Sixteen rounds of substitution in a nanobody against a nucleotidyltransferase domain

The target is a polymerase nucleotidyl transferase domain-containing protein from Pseudomonadota.

Target sequence: MKRLPIDQETLKNLCQKYRIRRLALFGSVLKGTENLDSDIDLIVEFYQDTQPTLFDLVMMEEAFSKLMKRPVDLRTPAELSRYFRKQVLEEAEVQYESA

Starting nanobody: QVQLVESGGGLVQAGGSLRLSCAASGRITSSFDFGWFRQAPGKEREIVGAIDWSDGITYYADSVRGRVTISRDYAQNTVYLQMNSLKPEDTAVYYCAALDRREYEEKRGPRVKIYWGQGTQVTVSS

Folding the sequences together gives this model.
Amino acid sequence: MKRLPIDQETLKNLCQKYRIRRLALFGSVLKGTENLDSDIDLIVEFYQDTQPTLFDLVMMEEAFSKLMKRPVDLRTPAELSRYFRKQVLEEAEVQYESA
Amino acid sequence: QVQLVESGGGLVQAGGSLRLSCAASGRITSSFDFGWFRQAPGKEREIVGAIDWSDGITYYADSVRGRVTISRDYAQNTVYLQMNSLKPEDTAVYYCAALDRREYEEKRGPRVKIYWGQGTQVTVSS
Repeated sequence: MKRLPIDQETLKNLCQKYRIRRLALFGSVLKGTENLDSDIDLIVEFYQDTQPTLFDLVMMEEAFSKLMKRPVDLRTPAELSRYFRKQVLEEAEVQYESA
Repeated sequence: QVQLVESGGGLVQAGGSLRLSCAASGRITSSFDFGWFRQAPGKEREIVGAIDWSDGITYYADSVRGRVTISRDYAQNTVYLQMNSLKPEDTAVYYCAALDRREYEEKRGPRVKIYWGQGTQVTVSS
């Protein structure tokens, strides 16, 4: 199981701040790469009453990237190809999930 | 390759109104989103609202909902922020922002960039 290069308490605090319900690591399956030396690909799910703008998503990417010291790409499930969405979600490794 | 210039800031009494303008130049396409942000002293920059350049659909942060309106003038490449019922807590530097949605969706090559203006000060006196 791969872990994000970030302190777990810091990760929890950021996810709570951004109203993230679930955050999961993916990428090697979709990109066909064995390493993550370029980007960290995350699937982000928000609470139902939260509707982030694209600005919010890009700024969240920047905040996570700064703390993880690597570029972070955030994707919502809706942004995944419908042909690969189920597989990606099933194979993603959860890094944070609220109760 | 995109430049944003805000104007219209100043000093206004609580309860008053103010209209900010953001003049955009450079390569503006239909895939752009524009936003207004603000940063009060000692606080993080926060979104006020956003507008899709092509269809004019808007979003507003809860803290300003009902008091602000974002609009655009397609012919003048200008985005506006109309602020009404201003409160002292609205005092901040206001920034115009833009990003190309297509660049975000493609996520290949150059990283997605948010273009920022230099900001315009709004001060609301009690």

Both the structures and the binding effects described here are computed, the effects by scoring interfaces that a model generated, and nothing was measured. Residues are numbered sequentially along each chain as shown.

The first design changes the starting nanobody, which serves as the current lead until something replaces it. The thing to know about p.Tyr59Phe is that it leaves the predicted interaction with the target alone. Residue 59 is in CDR2, where the tyrosine packs against the target's Thr53, and the phenylalanine does the same. The substitution removes only a hydroxyl, and the model shows that hydroxyl making no contact of its own, which probably explains the small effect. The starting nanobody remains the lead.

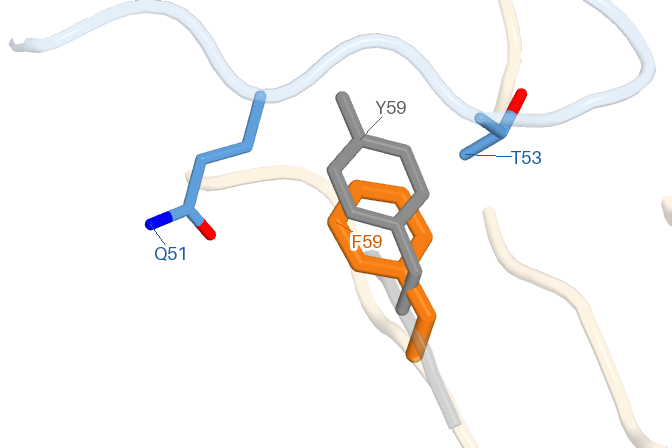
Close-up of p.Tyr59Phe near target residues Gln51 and Thr53, with the old side chain in gray, the new one in orange and the target in blue. Each close-up shows one of several predicted models, with close polar atoms joined by dashes; some don't hold up in repeat predictions, and the text doesn't count them.

So here's the deal with the variant that pairs p.Gly35Ile in CDR1 with p.Leu99Ile in CDR3: it is predicted to bind the target much worse. In the lead, the binder's Gly35 only grazes the target's Phe55, while Leu99 packs on Leu54 and Phe55. With both isoleucines in place, the model no longer settles on a reliable placement, so there are no new contacts to compare. Extra bulk at 35, where glycine has no side chain, may be part of the problem, but the two changes came together and neither can be blamed alone. The lead stands.

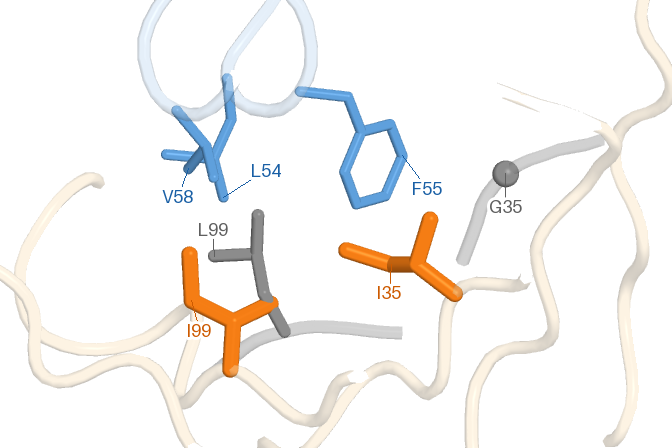
Close-up of p.Gly35Ile and p.Leu99Ile with target residues Leu54, Phe55 and Val58.

What is modeled next is p.Leu99Gln, alone on the starting nanobody, and it appears to impair predicted binding to the target severely. Leu99 sits in CDR3 against the target's Leu54 and Phe55, both nonpolar. Glutamine is similar in length but polar, and the model again finds no placement it can trust. A plausible reading is that a polar amide is poorly suited to a nonpolar patch. The lead is unchanged.

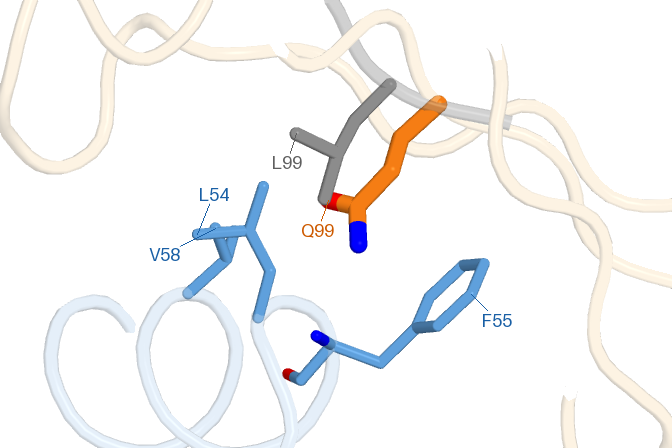
Close-up of p.Leu99Gln with target residues Leu54, Phe55 and Val58.

It would seem that p.Asp33Asn leaves predicted affinity for the target higher. Residue 33 is in CDR1 and packs on the target's Phe55 both before and after, so the list of contacts doesn't explain the gain. What does change is charge: asparagine is close to aspartate in size but neutral, and a negative charge may be a poor companion for an aromatic ring. The improvement is a clear one, and this design becomes the current lead, so Asn33 is carried forward.

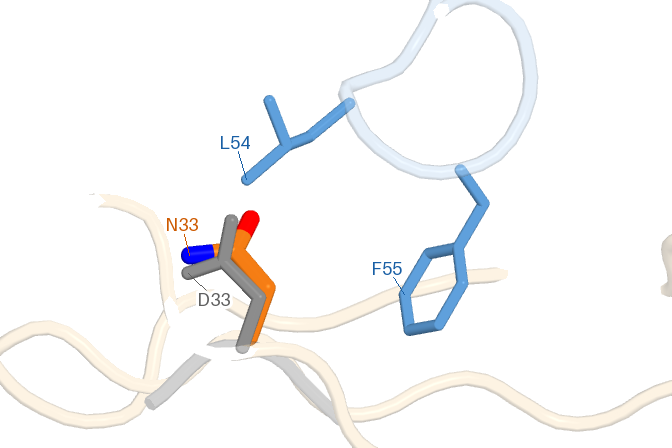
Close-up of p.Asp33Asn with target residues Leu54 and Phe55.

The thing to know about p.Phe34Leu, made on the Asn33 lead, is that it leaves the predicted interaction with the target essentially alone. This CDR1 neighbor of residue 33 has only marginal contact with the target's Phe55, and leucine's contact is just as slight. One nonpolar side chain replaces another at the edge of the interface, so little change is unsurprising. The substitution is not kept.

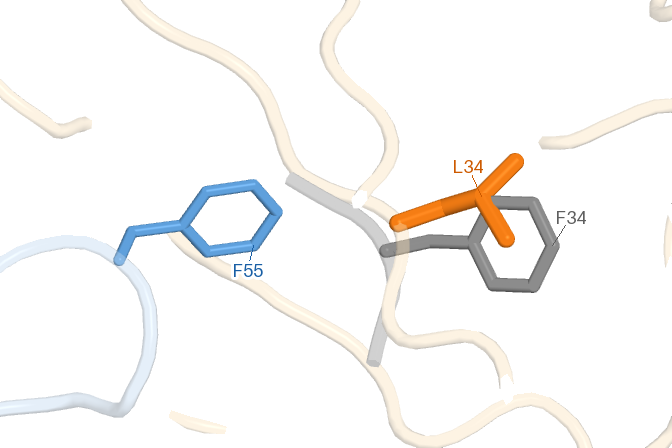
Close-up of p.Phe34Leu with target residue Phe55.

So here's the deal with the p.Gly109Ile variant: it is predicted to bind the target about the same. In the lead, Gly109 in CDR3 lies at the margin of the target's Glu61, Val72 and Asp73. Isoleucine reaches different residues, packing on the target's Asp39 and Pro71. Those new contacts bring no predicted gain. Perhaps a nonpolar side chain gets little from a partner like Asp39, which is charged. The lead keeps its glycine.

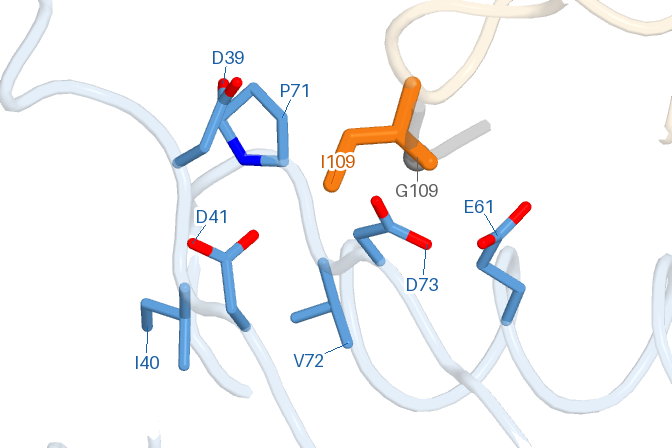
Close-up of p.Gly109Ile with target residues Asp39, Ile40, Asp41, Glu61, Pro71, Val72 and Asp73.

What is modeled in this case is p.Asn33Thr, a second look at the CDR1 position that has already changed once, and it appears to leave predicted binding to the target unaffected. Threonine packs on the target's Phe55 just as asparagine does. Both are small, polar and uncharged, which fits the idea that losing the charge of the original aspartate is what helped. Asn33 stays in the lead.

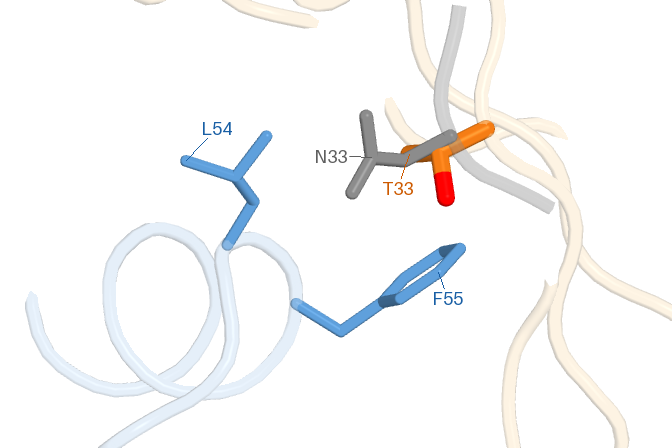
Close-up of p.Asn33Thr with target residues Leu54 and Phe55.

It would seem that p.Arg101Trp leaves predicted affinity for the target lower. Arg101, in CDR3, packs on the target's Leu54 in the lead. Tryptophan offers a larger aromatic surface, yet it makes only passing contact with that leucine, and the binder's Tyr104 also stops packing on the target's Leu57. The bulky ring may simply fit badly here. The lead is retained.

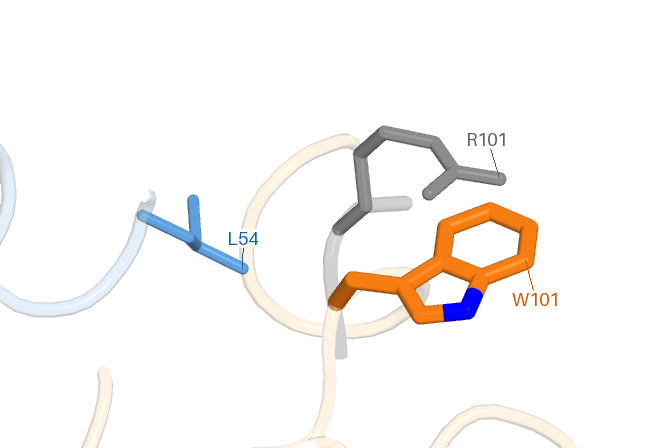
Close-up of p.Arg101Trp with target residue Leu54.

The thing to know about p.Tyr104Leu combined with p.Arg108Leu is that the pair weakens the predicted interaction with the target. In the lead, these CDR3 residues have distinct roles: Tyr104 packs on the target's Leu54, Leu57 and Val58, and Arg108 packs on Asp73. In the variant, the whole binder shifts. Leu104 now packs on the target's Arg75 and Leu80, with backbone-to-backbone hydrogen bonds to Glu79 and Ser81, while Leu108 hardly meets Asp41. The binder's Arg111 picks up packing on the target's Pro71 as Pro110 loses it. Replacing an aromatic ring and a positive charge with two leucines may cost the original placement its support, but the design can't say which loss matters more. The lead stays put.

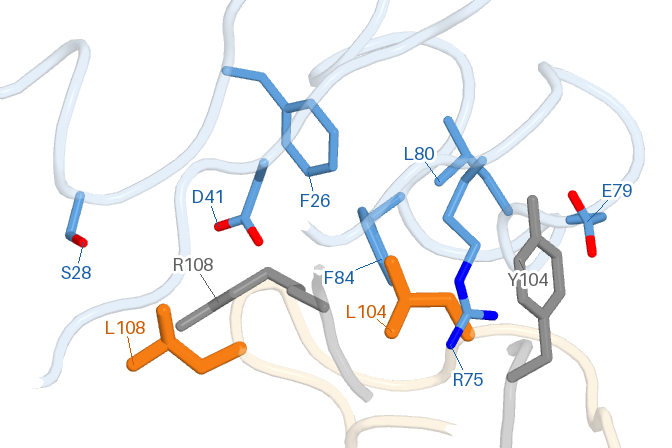
Close-up of p.Tyr104Leu and p.Arg108Leu, the old binder laid onto the new pose, with target residues Phe26, Ser28, Asp41, Arg75, Glu79, Leu80 and Phe84.

So here's the deal with the p.Pro110Gly variant: it is predicted to bind the target better. Pro110, in CDR3, packs on the target's Ser65 and Pro71. Glycine gives that up and only skims Glu61, Glu62, Ser65 and Val72, and the binder's Tyr104 loses its packing on Leu57. In return, the binder's Arg108 forms a salt bridge with the target's Glu61, the backbone of Gly109 hydrogen-bonds to Ser65, and Asn33 now packs on Leu54 too. A smaller residue at 110 may leave its neighbors room for these contacts. Gly110 joins Asn33 in the new lead.

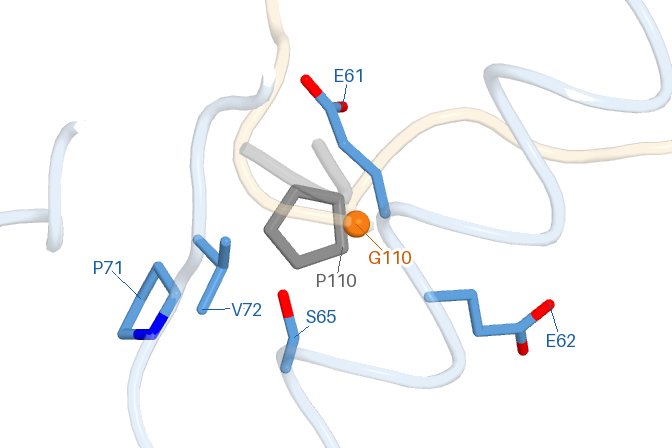
Close-up of p.Pro110Gly with target residues Glu61, Glu62, Ser65, Pro71 and Val72.

What is modeled on this new lead is p.Leu99Lys, and it appears to impair predicted binding to the target badly. Leu99 now packs on three nonpolar target residues: Leu54, Phe55 and Val58. With lysine there, the model yields no dependable placement. A positive charge among nonpolar side chains, with no acidic partner in that group, is a likely reason. The lead keeps Leu99.

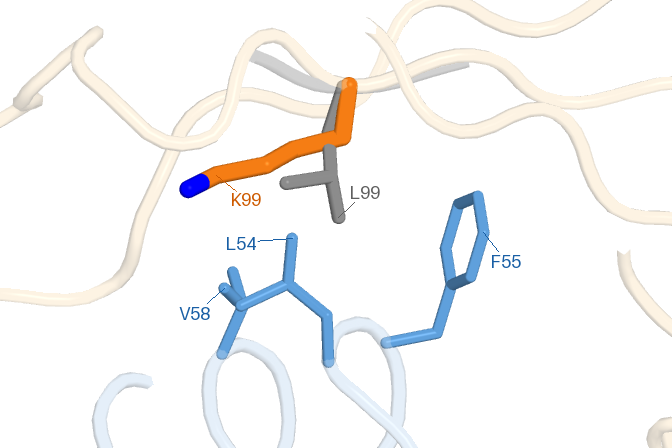
Close-up of p.Leu99Lys, the variant laid onto the earlier design's pose, with target residues Leu54, Phe55 and Val58.

It would seem that p.Gly35Asp leaves predicted affinity for the target lower. Gly35 in CDR1 scarcely meets the target's Phe55, and aspartate packs on it properly. Elsewhere, though, the binder's Glu44 loses its salt bridge with the target's Lys17, and Ala50 no longer packs on Phe55. Putting a negative charge against an aromatic ring may be unhelpful, as it may have been with the original Asp33. The lead is not replaced.

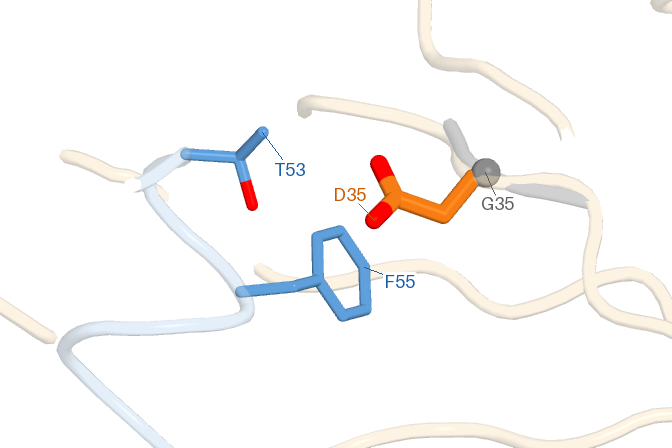
Close-up of p.Gly35Asp with target residues Thr53 and Phe55.

The thing to know about p.Gly109Asp together with p.Gly110Tyr is that the pair weakens the predicted interaction with the target. In the lead, the backbone of Gly109 hydrogen-bonds to the target's Glu61, Ser65 and Asp73; Asp109 holds no lasting contact. Tyr110 does pack on Asp73, Tyr104 regains Leu57, and the binder's Lys107 forms a salt bridge with Glu61 and packs on Asp73. Against that, Arg108 loses its salt bridge with Glu61 and its side chain's hydrogen bond to the backbone of Leu74, though it also moves away from the like-charged Arg75. An added acid close to the target's Glu61 and Asp73 may be repelled, but the two substitutions can't be separated. Both glycines remain in the lead.

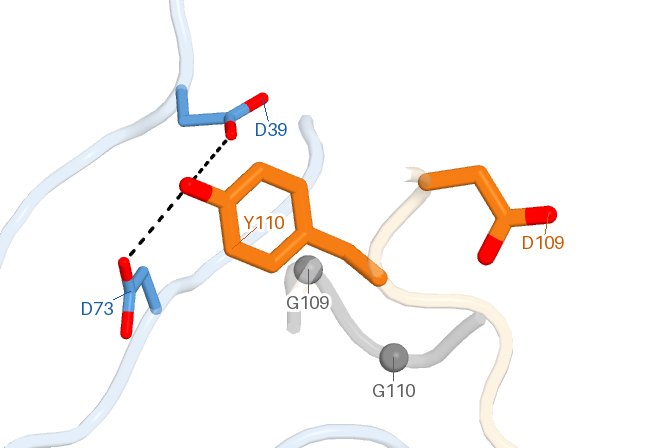
Close-up of p.Gly109Asp and p.Gly110Tyr, the old binder laid onto the new pose, with target residues Asp39 and Asp73.

So here's the deal with the p.Tyr104Gly variant: it is predicted to bind the target worse. Tyr104 packs on the target's Leu54, Val58 and Glu61, and glycine has no side chain to replace that. The binder moves. Its Arg111 gains a salt bridge with Glu61 and a hydrogen bond to the backbone of Val72, but Arg108 loses its own salt bridge with Glu61 and its hydrogen bond to the backbone of Leu74, and Leu99 no longer packs on Val58. Losing the large aromatic surface is the probable cause. Tyr104 stays in the lead.

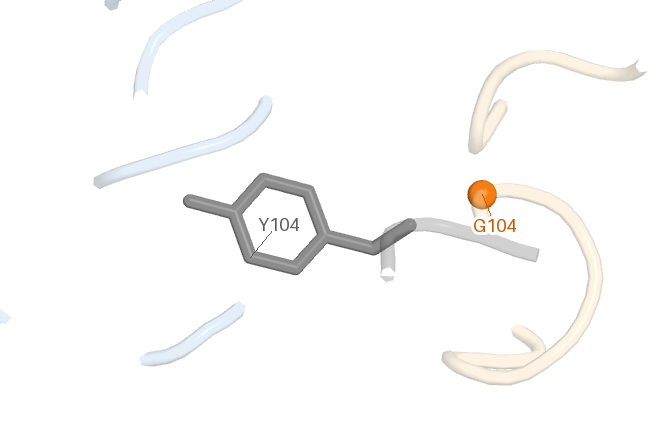
Close-up of p.Tyr104Gly, the old binder laid onto the new pose, with no target residue close enough to be drawn.

What is modeled in this case is p.Leu99Trp with p.Gly109Asn, and the combination appears to impair predicted binding to the target heavily. The lead's Leu99 packs on Leu54, Phe55 and Val58 of the target, and Gly109 contributes its backbone hydrogen bonds. With both substitutions, no credible placement emerges. Tryptophan is nonpolar enough for the patch but much larger than leucine, so crowding is a fair guess, though Asn109 may share the blame. The lead holds.

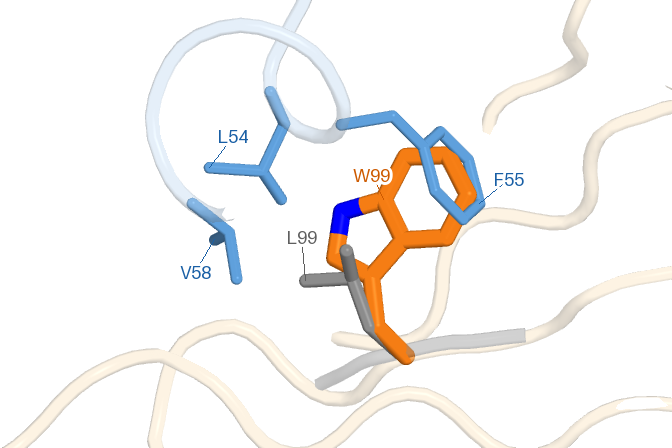
Close-up of p.Leu99Trp, the variant laid onto the earlier design's pose, with target residues Leu54, Phe55 and Val58.

It would seem that p.Leu99Ala together with p.Val112Ala leaves predicted affinity for the target higher. Both residues are in CDR3. Ala99 still packs on the target's Leu54 and Phe55 but gives up Val58, while Ala112 keeps the packing on Val58 that Val112 had. Tyr104 regains Leu57, and the backbone of Gly110 gains a hydrogen bond to Glu61. Two smaller side chains that are still nonpolar may let the loop sit more comfortably, though the design doesn't show which one helps. Both alanines enter the lead.

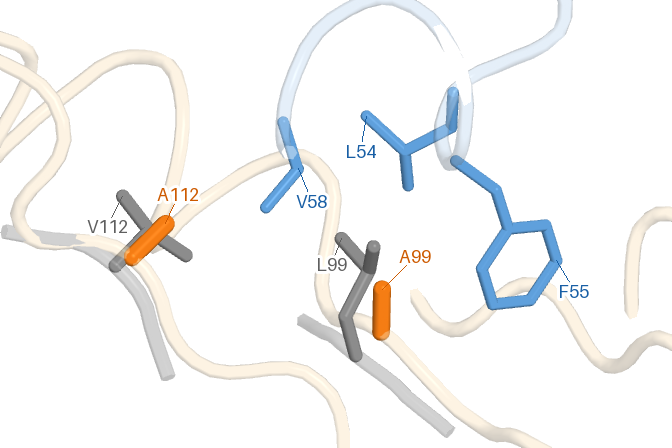
Close-up of p.Leu99Ala and p.Val112Ala with target residues Leu54, Phe55 and Val58.

That last design is the overall best, predicted to bind much better than the starting nanobody. It carries p.Asp33Asn, p.Leu99Ala, p.Pro110Gly and p.Val112Ala.

Final nanobody: QVQLVESGGGLVQAGGSLRLSCAASGRITSSFNFGWFRQAPGKEREIVGAIDWSDGITYYADSVRGRVTISRDYAQNTVYLQMNSLKPEDTAVYYCAAADRREYEEKRGGRAKIYWGQGTQVTVSS

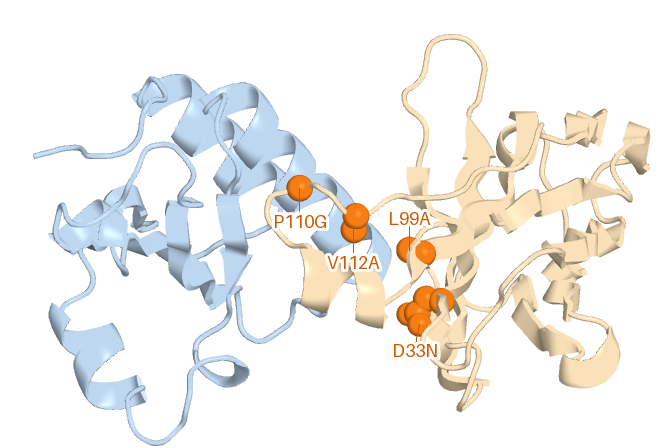
The whole final complex, with the target in pale blue, the binder in pale orange, and the side chains that differ from the start as orange spheres.

What does this target want from a binder? The predictions favor a nonpolar center around the target's Leu54, Phe55, Val58 and Met59, met by the binder's Phe37, Ala97, Ala99, Ala112 and Ile114. Position 99 looks the most sensitive: polar glutamine and charged lysine both fare very badly there. Isoleucine and tryptophan do too, but only alongside other substitutions. Small, nonpolar alanine is favored, with the caveat that it arrived with Ala112.

Position 104 favors a large aromatic side chain, since tyrosine spans Leu54, Leu57, Val58 and Glu61 and glycine is predicted to be worse. At 33, a small neutral polar residue beats aspartate, and aspartate at 35 is also unfavorable, so negative charge near Phe55 is best avoided. At 101, arginine is preferred to tryptophan.

Along the target's acidic edge, positive charge is the natural match. In the final model, Arg108 forms salt bridges with Glu61 and Glu79, and Arg111 forms one with Asp39. Between them, glycine at 110 is preferred to proline, and Gly109 offers backbone hydrogen bonds. Isoleucine at 109 was tolerated in an earlier lead, but the aspartate and tyrosine pair at 109 and 110 was not, so adding acid or bulk here looks risky, even if the share of each is unknown. Positions 34 and 59 seem forgiving of the close nonpolar swaps tried there.